# Binding an acidic sheet: a minibinder for a PepSY domain

A surface crowded with carboxylates poses a chemical problem: these groups are well hydrated, and a binder must repay the cost of displacing their water. Here they lay on the strands and nearby loops of a PepSY domain-containing protein from Alteromonadales, facing a helical minibinder of 79 residues.

Target sequence: MFTRYLTAFSLTAMAALTLAACDGGSMMQSGQDSTQCTTQSQENWMEKEAFRERLEKDGYEINEFNVTDGDCYEISGYNAQQERVEIQFNPVDGSIIKQDVD

Starting binder: SRLQRYRRLLQRYQRLIRQSRGSAYLRSKGNFKADMIQRKIRRVQKQAGSLSRREYQRKLQDIRGGLQRLRRIIRALQQ

In silico complex, binder last:
Amino acid sequence: MFTRYLTAFSLTAMAALTLAACDGGSMMQSGQDSTQCTTQSQENWMEKEAFRERLEKDGYEINEFNVTDGDCYEISGYNAQQERVEIQFNPVDGSIIKQDVD
Amino acid sequence: SRLQRYRRLLQRYQRLIRQSRGSAYLRSKGNFKADMIQRKIRRVQKQAGSLSRREYQRKLQDIRGGLQRLRRIIRALQQ
């Protein structure tokens, strides 16, 4: 019998794990400079007042509700726990993209 | 005007955050809060002609409160 069974060590090519470091750096810079919540056009967004009402039903007190240049629904106000919050939502699905709690 | 003074103060705070070598967490928190205040200032500038005097003063008071909270973050960065 012959036929050696071998697999190369291309695991040094997986030193492309340095992509994770580059990847992390790029993502951090983008998040710090300008938060982008969606690339979808506004016709695909949840209706603004309907989303506001959903948030209020969930216990938020909304002091301001605005659209950012990064296509976020942005609120300032208080959460259900009466903590002061500033939140950016994806307007397509209502997910939280960025949040600050004082 | 008071709004212009707040805008200049915000710009100074943003420079202090950029120059800080403090906590990445505190810099990120400070930047997000500063961006929010900047958007509030721009909205008030755009709306000034259509706001009542009482509404305008309420918005300035809110901006001032945000700047005071941002100042606390900057003080923490300077520790």

Every structure and change in binding below came from computation, not measurement. Each step made one or more swaps in the binder's baseline, the best design up to that point.

## The middle of helix 2

The first step put leucine in place of Phe32, which lay against target Glu86, Gln88, Lys98, Gln99 and Asp100. Engineered into the baseline, the swap preserved predicted binding and was not kept. Leucine retained only Asp100, but the binder shifted and formed salt bridges elsewhere, which perhaps compensated.

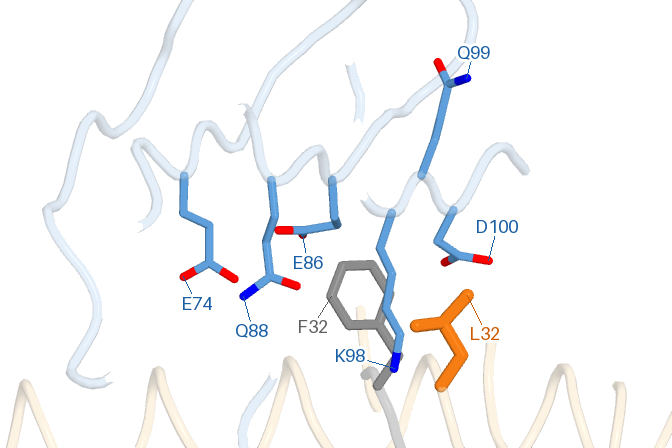
Leucine in place of Phe32 near Glu86, Gln88 and Asp100, with the old side chain gray, the new one orange and target residues blue. The close-ups each come from a single predicted structure, whose polar contacts are dashed; the text follows the consensus of the predictions, so the two can differ.

Next came tyrosine in place of Phe32, histidine in place of Met36 and tyrosine in place of Arg39. Met36 had touched target Glu74 and Glu86, while Arg39 touched Thr68 and paired with Glu74. Set against the baseline, this variant was a far weaker predicted binder. No reliable pose emerged, and no single swap could be blamed.

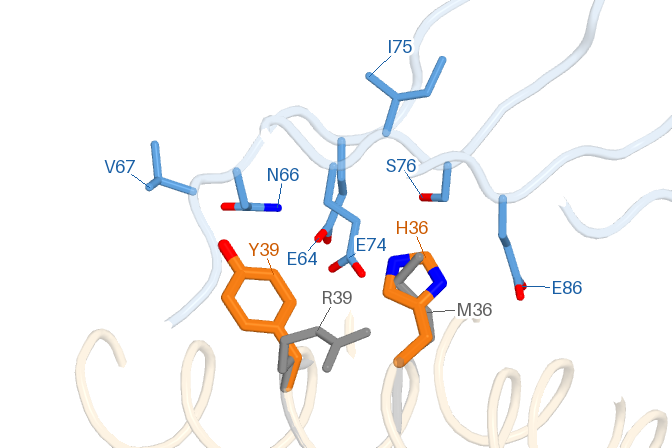
Tyrosine at 39 and histidine at 36, laid onto the earlier pose near target Glu74 and Glu86.

Phenylalanine then went in place of Met36, over target Glu74 and Glu86. As a result, predicted affinity was gained, and this became the baseline. The ring kept both contacts and added Ile75 and Ser76, probably because a broad, rigid group covered the sheet better.

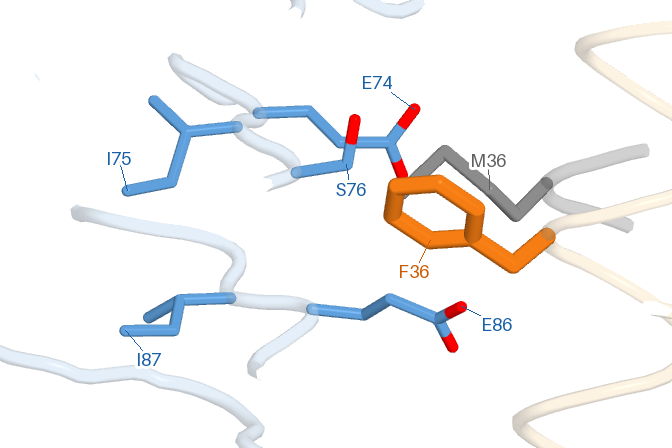
Phenylalanine in place of Met36, with target Glu74, Ile75, Ser76 and Glu86.

Tyrosine in place of Phe36 added a hydroxyl over that same patch. Once it was introduced, the modelled interaction weakened sharply. Tyrosine hydrogen-bonded to target Glu64 and Ser76 but lost Ile75; the bonds may not have repaid the cost of dehydrating the hydroxyl.

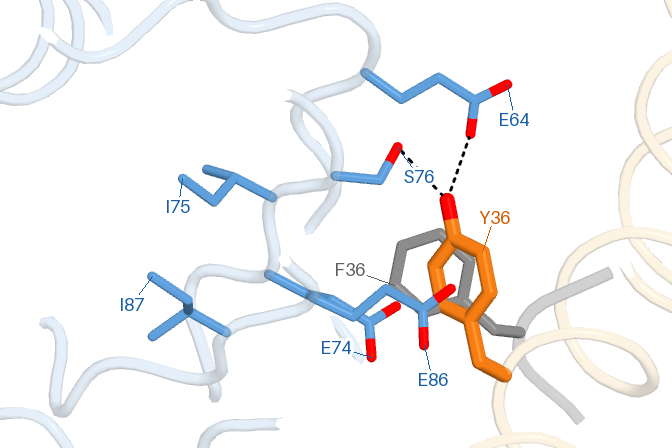
Tyrosine in place of Phe36, with target Glu64, Glu74, Ser76 and Glu86.

The following step combined arginine in place of both Asp35 and Phe36 with glutamine in place of Arg69. Asp35 had grazed target Gln32 and Asp33, Phe36 covered the sheet, and Arg69 touched Arg84 and paired with Asp102. Together the swaps greatly loosened predicted binding. Without a dependable pose, the contacts offered no explanation.

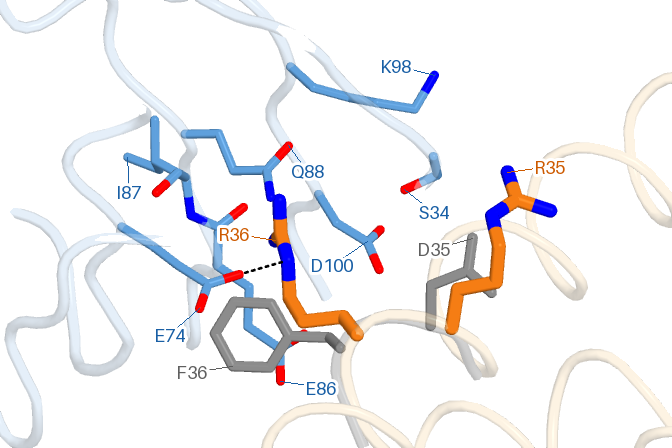
Arginines at 35 and 36 near target Glu74, Glu86 and Lys98.

## Around the central ring

Arginine in place of Gln14 and proline in place of Ser23, neither previously in steady contact, accompanied isoleucine in place of Phe32, which spanned target Glu86, Gln88 and Lys98 through Asp100. This variant was a stronger predicted binder, and all three swaps entered the baseline. Ile32 touched Lys98 and Asp100, Arg14 brushed Gly31, and Pro23 stayed clear. Binder Phe36 traded Ser76 for Ile87, and Asp35 paired with Lys98. The helix may have seated better, though no swap could be credited alone.

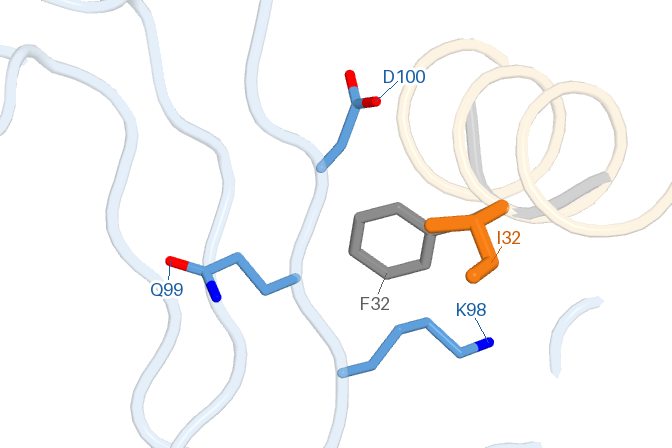
Isoleucine in place of Phe32 near target Lys98 and Asp100, with the old binder laid onto the new pose.

Phenylalanine was then tried in place of Arg43, which touched target Asn66 and paired with Glu74. Predicted affinity was lost as a result. The ring found no steady partner, suggesting that this position needed charge more than bulk.

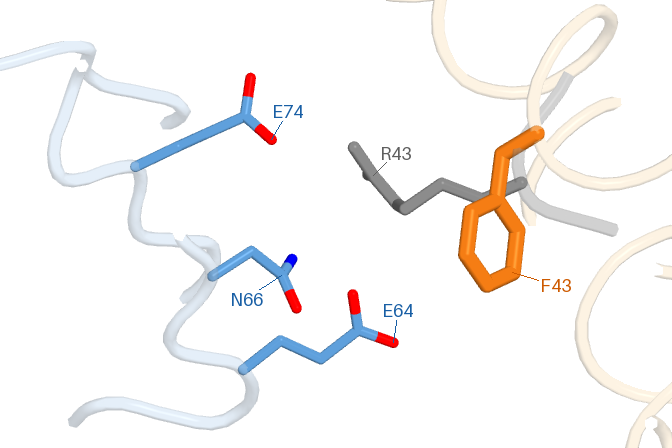
Phenylalanine in place of Arg43, with target Glu64, Asn66 and Glu74.

Glycine went in place of Asp35, which paired with target Lys98 but also pressed against Asp33. Once it was introduced, the modelled interaction strengthened, giving a new baseline. Glycine made no steady contact, so relief from repulsion by Asp33 probably outweighed the lost salt bridge.

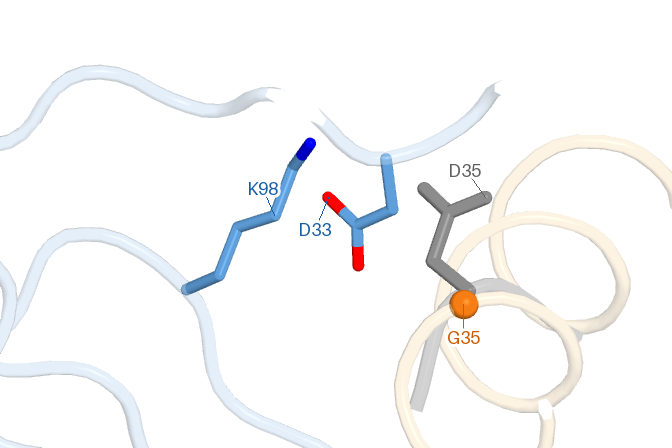
Glycine in place of Asp35, with target Asp33 and Lys98.

## The rim and its charges

Histidine in place of Arg14 altered a helix 1 residue that only skimmed target Gln32 and Asp33. The swap preserved predicted binding and was not adopted. Histidine made no lasting contact, so the original touch apparently mattered little.

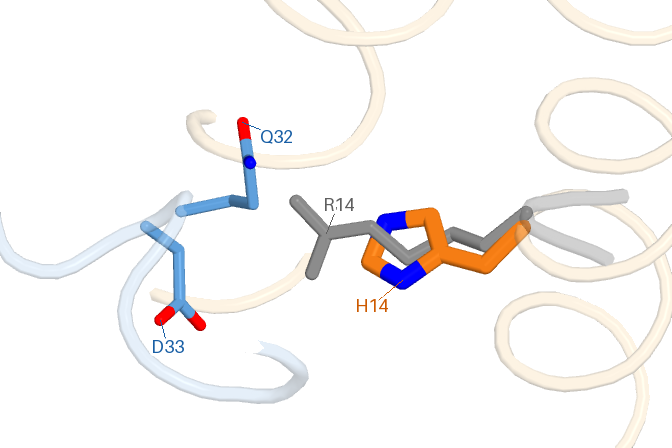
Histidine in place of Arg14, with target Gln32 and Asp33.

Lysine was tried in place of Arg43, which now bridged target Glu64 and Glu74 and touched Asn66. Set against the baseline, the variant was a weaker predicted binder. Lysine kept Glu64 and hydrogen-bonded to Asn66 but lost Glu74. Arginine's longer, forked side chain seemed better able to serve both acids.

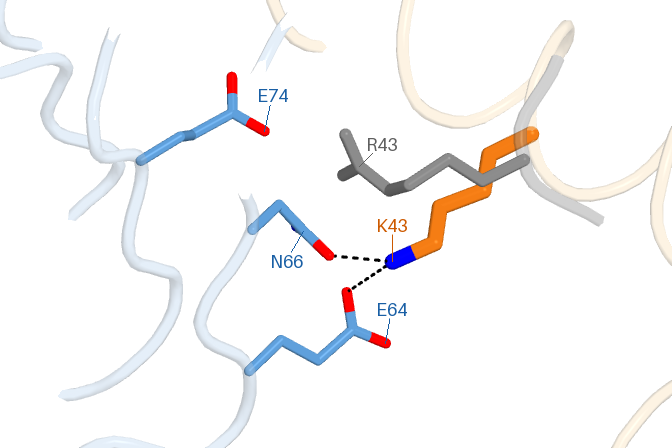
Lysine in place of Arg43, with target Glu64, Asn66 and Glu74.

The next step put glycine in place of Lys33, phenylalanine in place of Lys40 and glutamate in place of Arg69. These had paired with target Asp100 and Asp102, with Glu86, and with Asp102, respectively. Much predicted affinity was lost, and no convincing pose remained. Removing so much complementary charge was the likely cause.

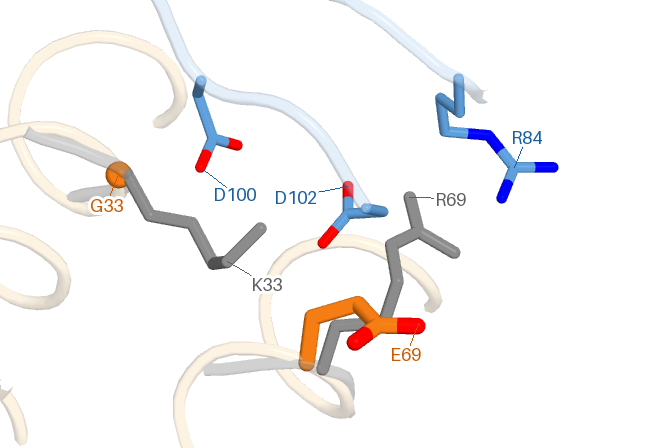
Glutamate at 69 and glycine at 33, laid onto the earlier pose near target Arg84, Asp100 and Asp102.

Histidine in place of Arg14 returned, with phenylalanine in place of Arg18 and lysine in place of Arg42. Arg18 had no steady partner, and the others grazed the target loop around Gln32. With these introduced, the modelled interaction persisted essentially unaltered, and the baseline stood. His14 touched Gln32 and Lys42 paired with Asp33, but contacts with this loop seemed to add little.

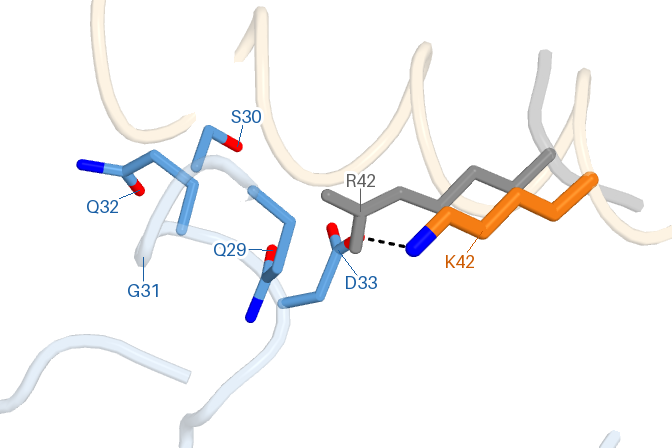
Lysine in place of Arg42, with target Gln29, Gln32 and Asp33.

## The sheet and the target's acidic tail

Lysine went in place of Phe36, which by now covered target Glu74, Glu86, Ile87, Gln88 and Asp100. The swap greatly loosened predicted binding. Lysine paired with both glutamates, but the pose shifted and binder Lys33 lost Asp102. Salt bridges apparently could not replace the ring's packing.

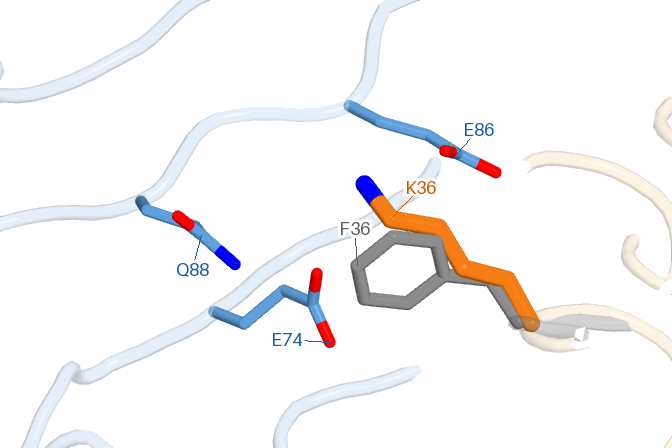
Lysine in place of Phe36 near target Glu74 and Glu86, with the old binder laid onto the new pose.

Histidine in place of Phe36 offered that patch a smaller, polar ring. The variant was a far weaker predicted binder than the baseline. Histidine hydrogen-bonded to target Glu74 and the Glu86 backbone but packed against Glu86 alone, again suggesting that nonpolar coverage mattered more.

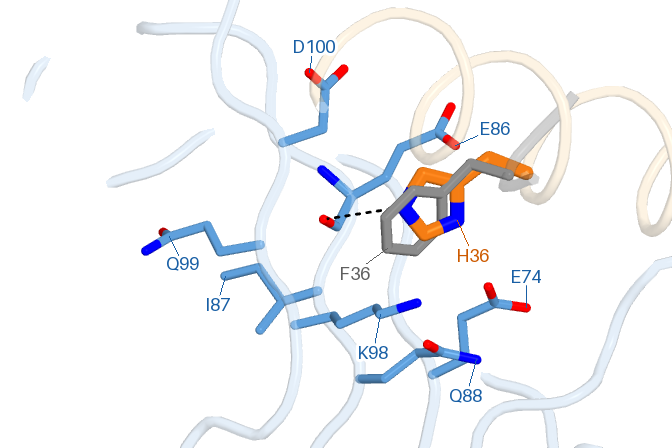
Histidine in place of Phe36, with target Glu74, Glu86, Ile87 and Gln88.

Glutamine was tried alone in place of Arg69, which lay against target Arg84 and paired with Asp102. Predicted affinity was lost as a result. Glutamine only brushed Asp102, so arginine's salt bridge and packing had probably outweighed its repulsion from Arg84.

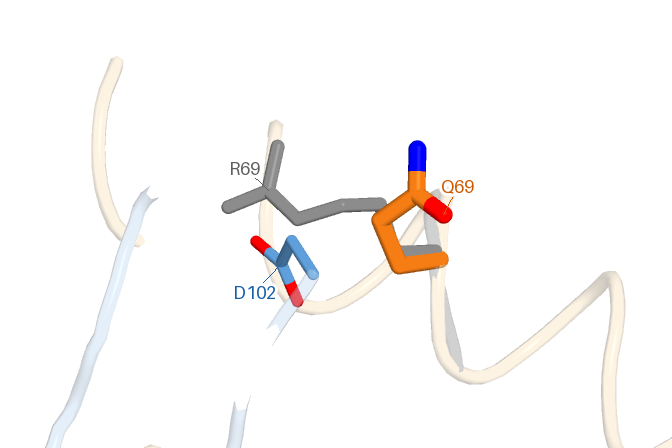
Glutamine in place of Arg69 near target Asp102, with the old binder laid onto the new pose.

Serine in place of Arg14 and asparagine in place of Arg42, both at the fringe near target Gln32, joined lysine in place of the sheet-covering Phe36. Once they were introduced, the modelled interaction weakened greatly. In a different pose, Lys36 paired with Asp33, Glu74 and Glu86, while the other two made no steady contact. The loss echoed that of Lys36 alone.

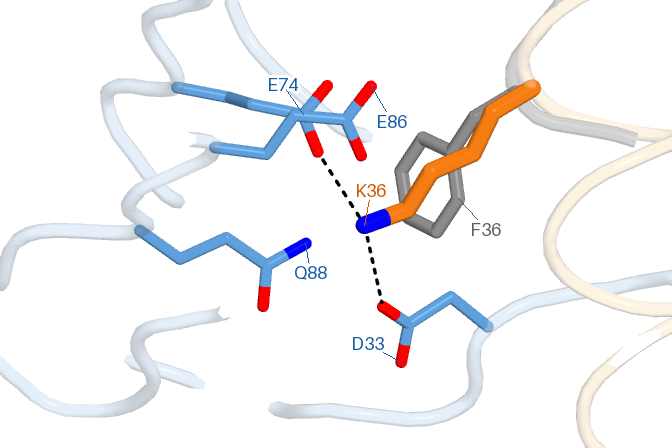
Lysine in place of Phe36 near target Asp33, Glu74 and Glu86, with the old binder laid onto the new pose.

Glutamate in place of Lys33 reversed a charge that paired with target Asp100 and Asp102. The swap severely loosened predicted binding, leaving no trustworthy pose. Repulsion from both aspartates was the probable reason.

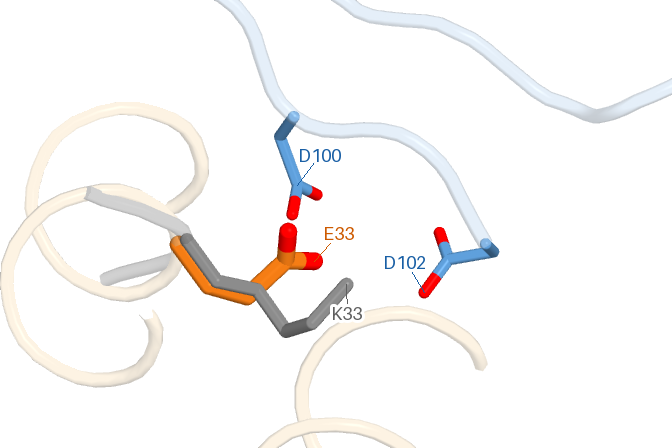
Glutamate in place of Lys33, laid onto the earlier pose near target Asp100 and Asp102.

## Flanking positions on helix 2

Another step restored glutamine in place of Arg14, phenylalanine in place of Ile32 and aspartate in place of Gly35. Arg14 had skimmed target Gln32 and Asp33, Ile32 skimmed Gln99 and Asp100, and Gly35 had no steady partner. This variant was a far weaker predicted binder. The pose shifted, Asp35 met Gln32, and Phe32 regained Glu86 and Gln88 while Phe36 lost Ile87 and Gln88. The rings may have competed for space, although the returning acid could also have contributed.

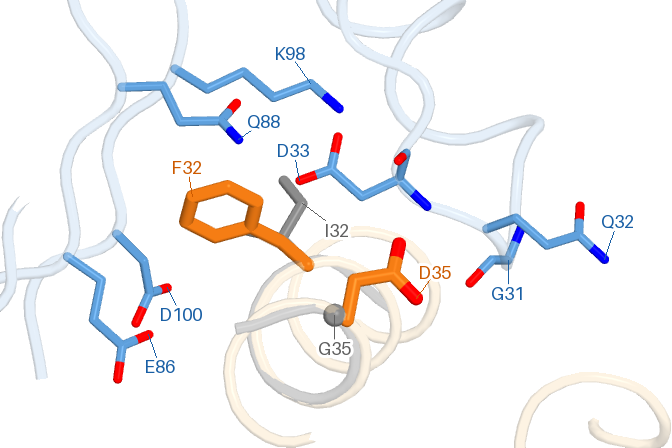
Phenylalanine at 32 and aspartate at 35 near target Gln32, Glu86 and Gln88, with the old binder laid onto the new pose.

Alanine in place of Lys33, the partner of target Asp100 and Asp102, came with asparagine in place of Gln38 and tyrosine in place of Arg42, both of which grazed Gln32. As a result, predicted affinity was lost. Asn38 hydrogen-bonded to Asp33, Tyr42 found no partner, and Ala33 scarcely reached Asp100. The missing salt bridges were a plausible cause, though not isolated.

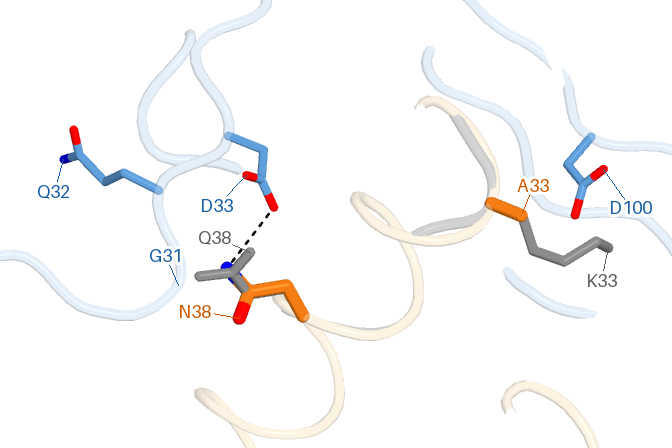
Alanine at 33 and asparagine at 38 near target Asp33 and Asp100, with the old binder laid onto the new pose.

## What the target asked of a binder

The best design carried Arg14, Pro23, Ile32, Gly35 and Phe36. It was predicted to bind far better than the start, with a confidently modelled interface.

Final binder: SRLQRYRRLLQRYRRLIRQSRGPAYLRSKGNIKAGFIQRKIRRVQKQAGSLSRREYQRKLQDIRGGLQRLRRIIRALQQ

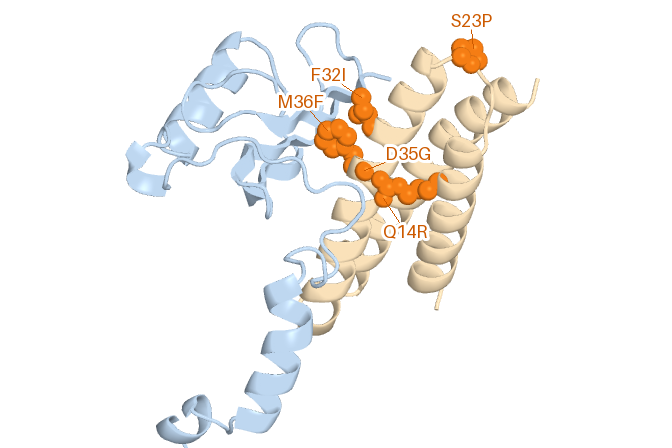
The final complex, target pale blue and binder pale orange, with side chains that differ from the start as orange spheres.

The predictions favored a nonpolar ring surrounded by positive charges. Phenylalanine at binder position 36 covered the sheet around target Glu74 and Glu86 to Gln88. Around it, Arg43 bridged Glu64 and Glu74, Lys33 held Asp100 and Asp102, and Arg69 also paired with Asp102. Binder Lys29, Arg39, Lys40 and Lys59 met target Asp100, Glu74, Glu86 and Glu64, respectively, though none was tested alone. Glycine suited position 35, and isoleucine at 32 was favored only as part of a group. The predictions argued against acids at 33 or 35, against replacing Arg43 or Arg69, and against polar or charged side chains at 36, even those that formed new hydrogen bonds or salt bridges.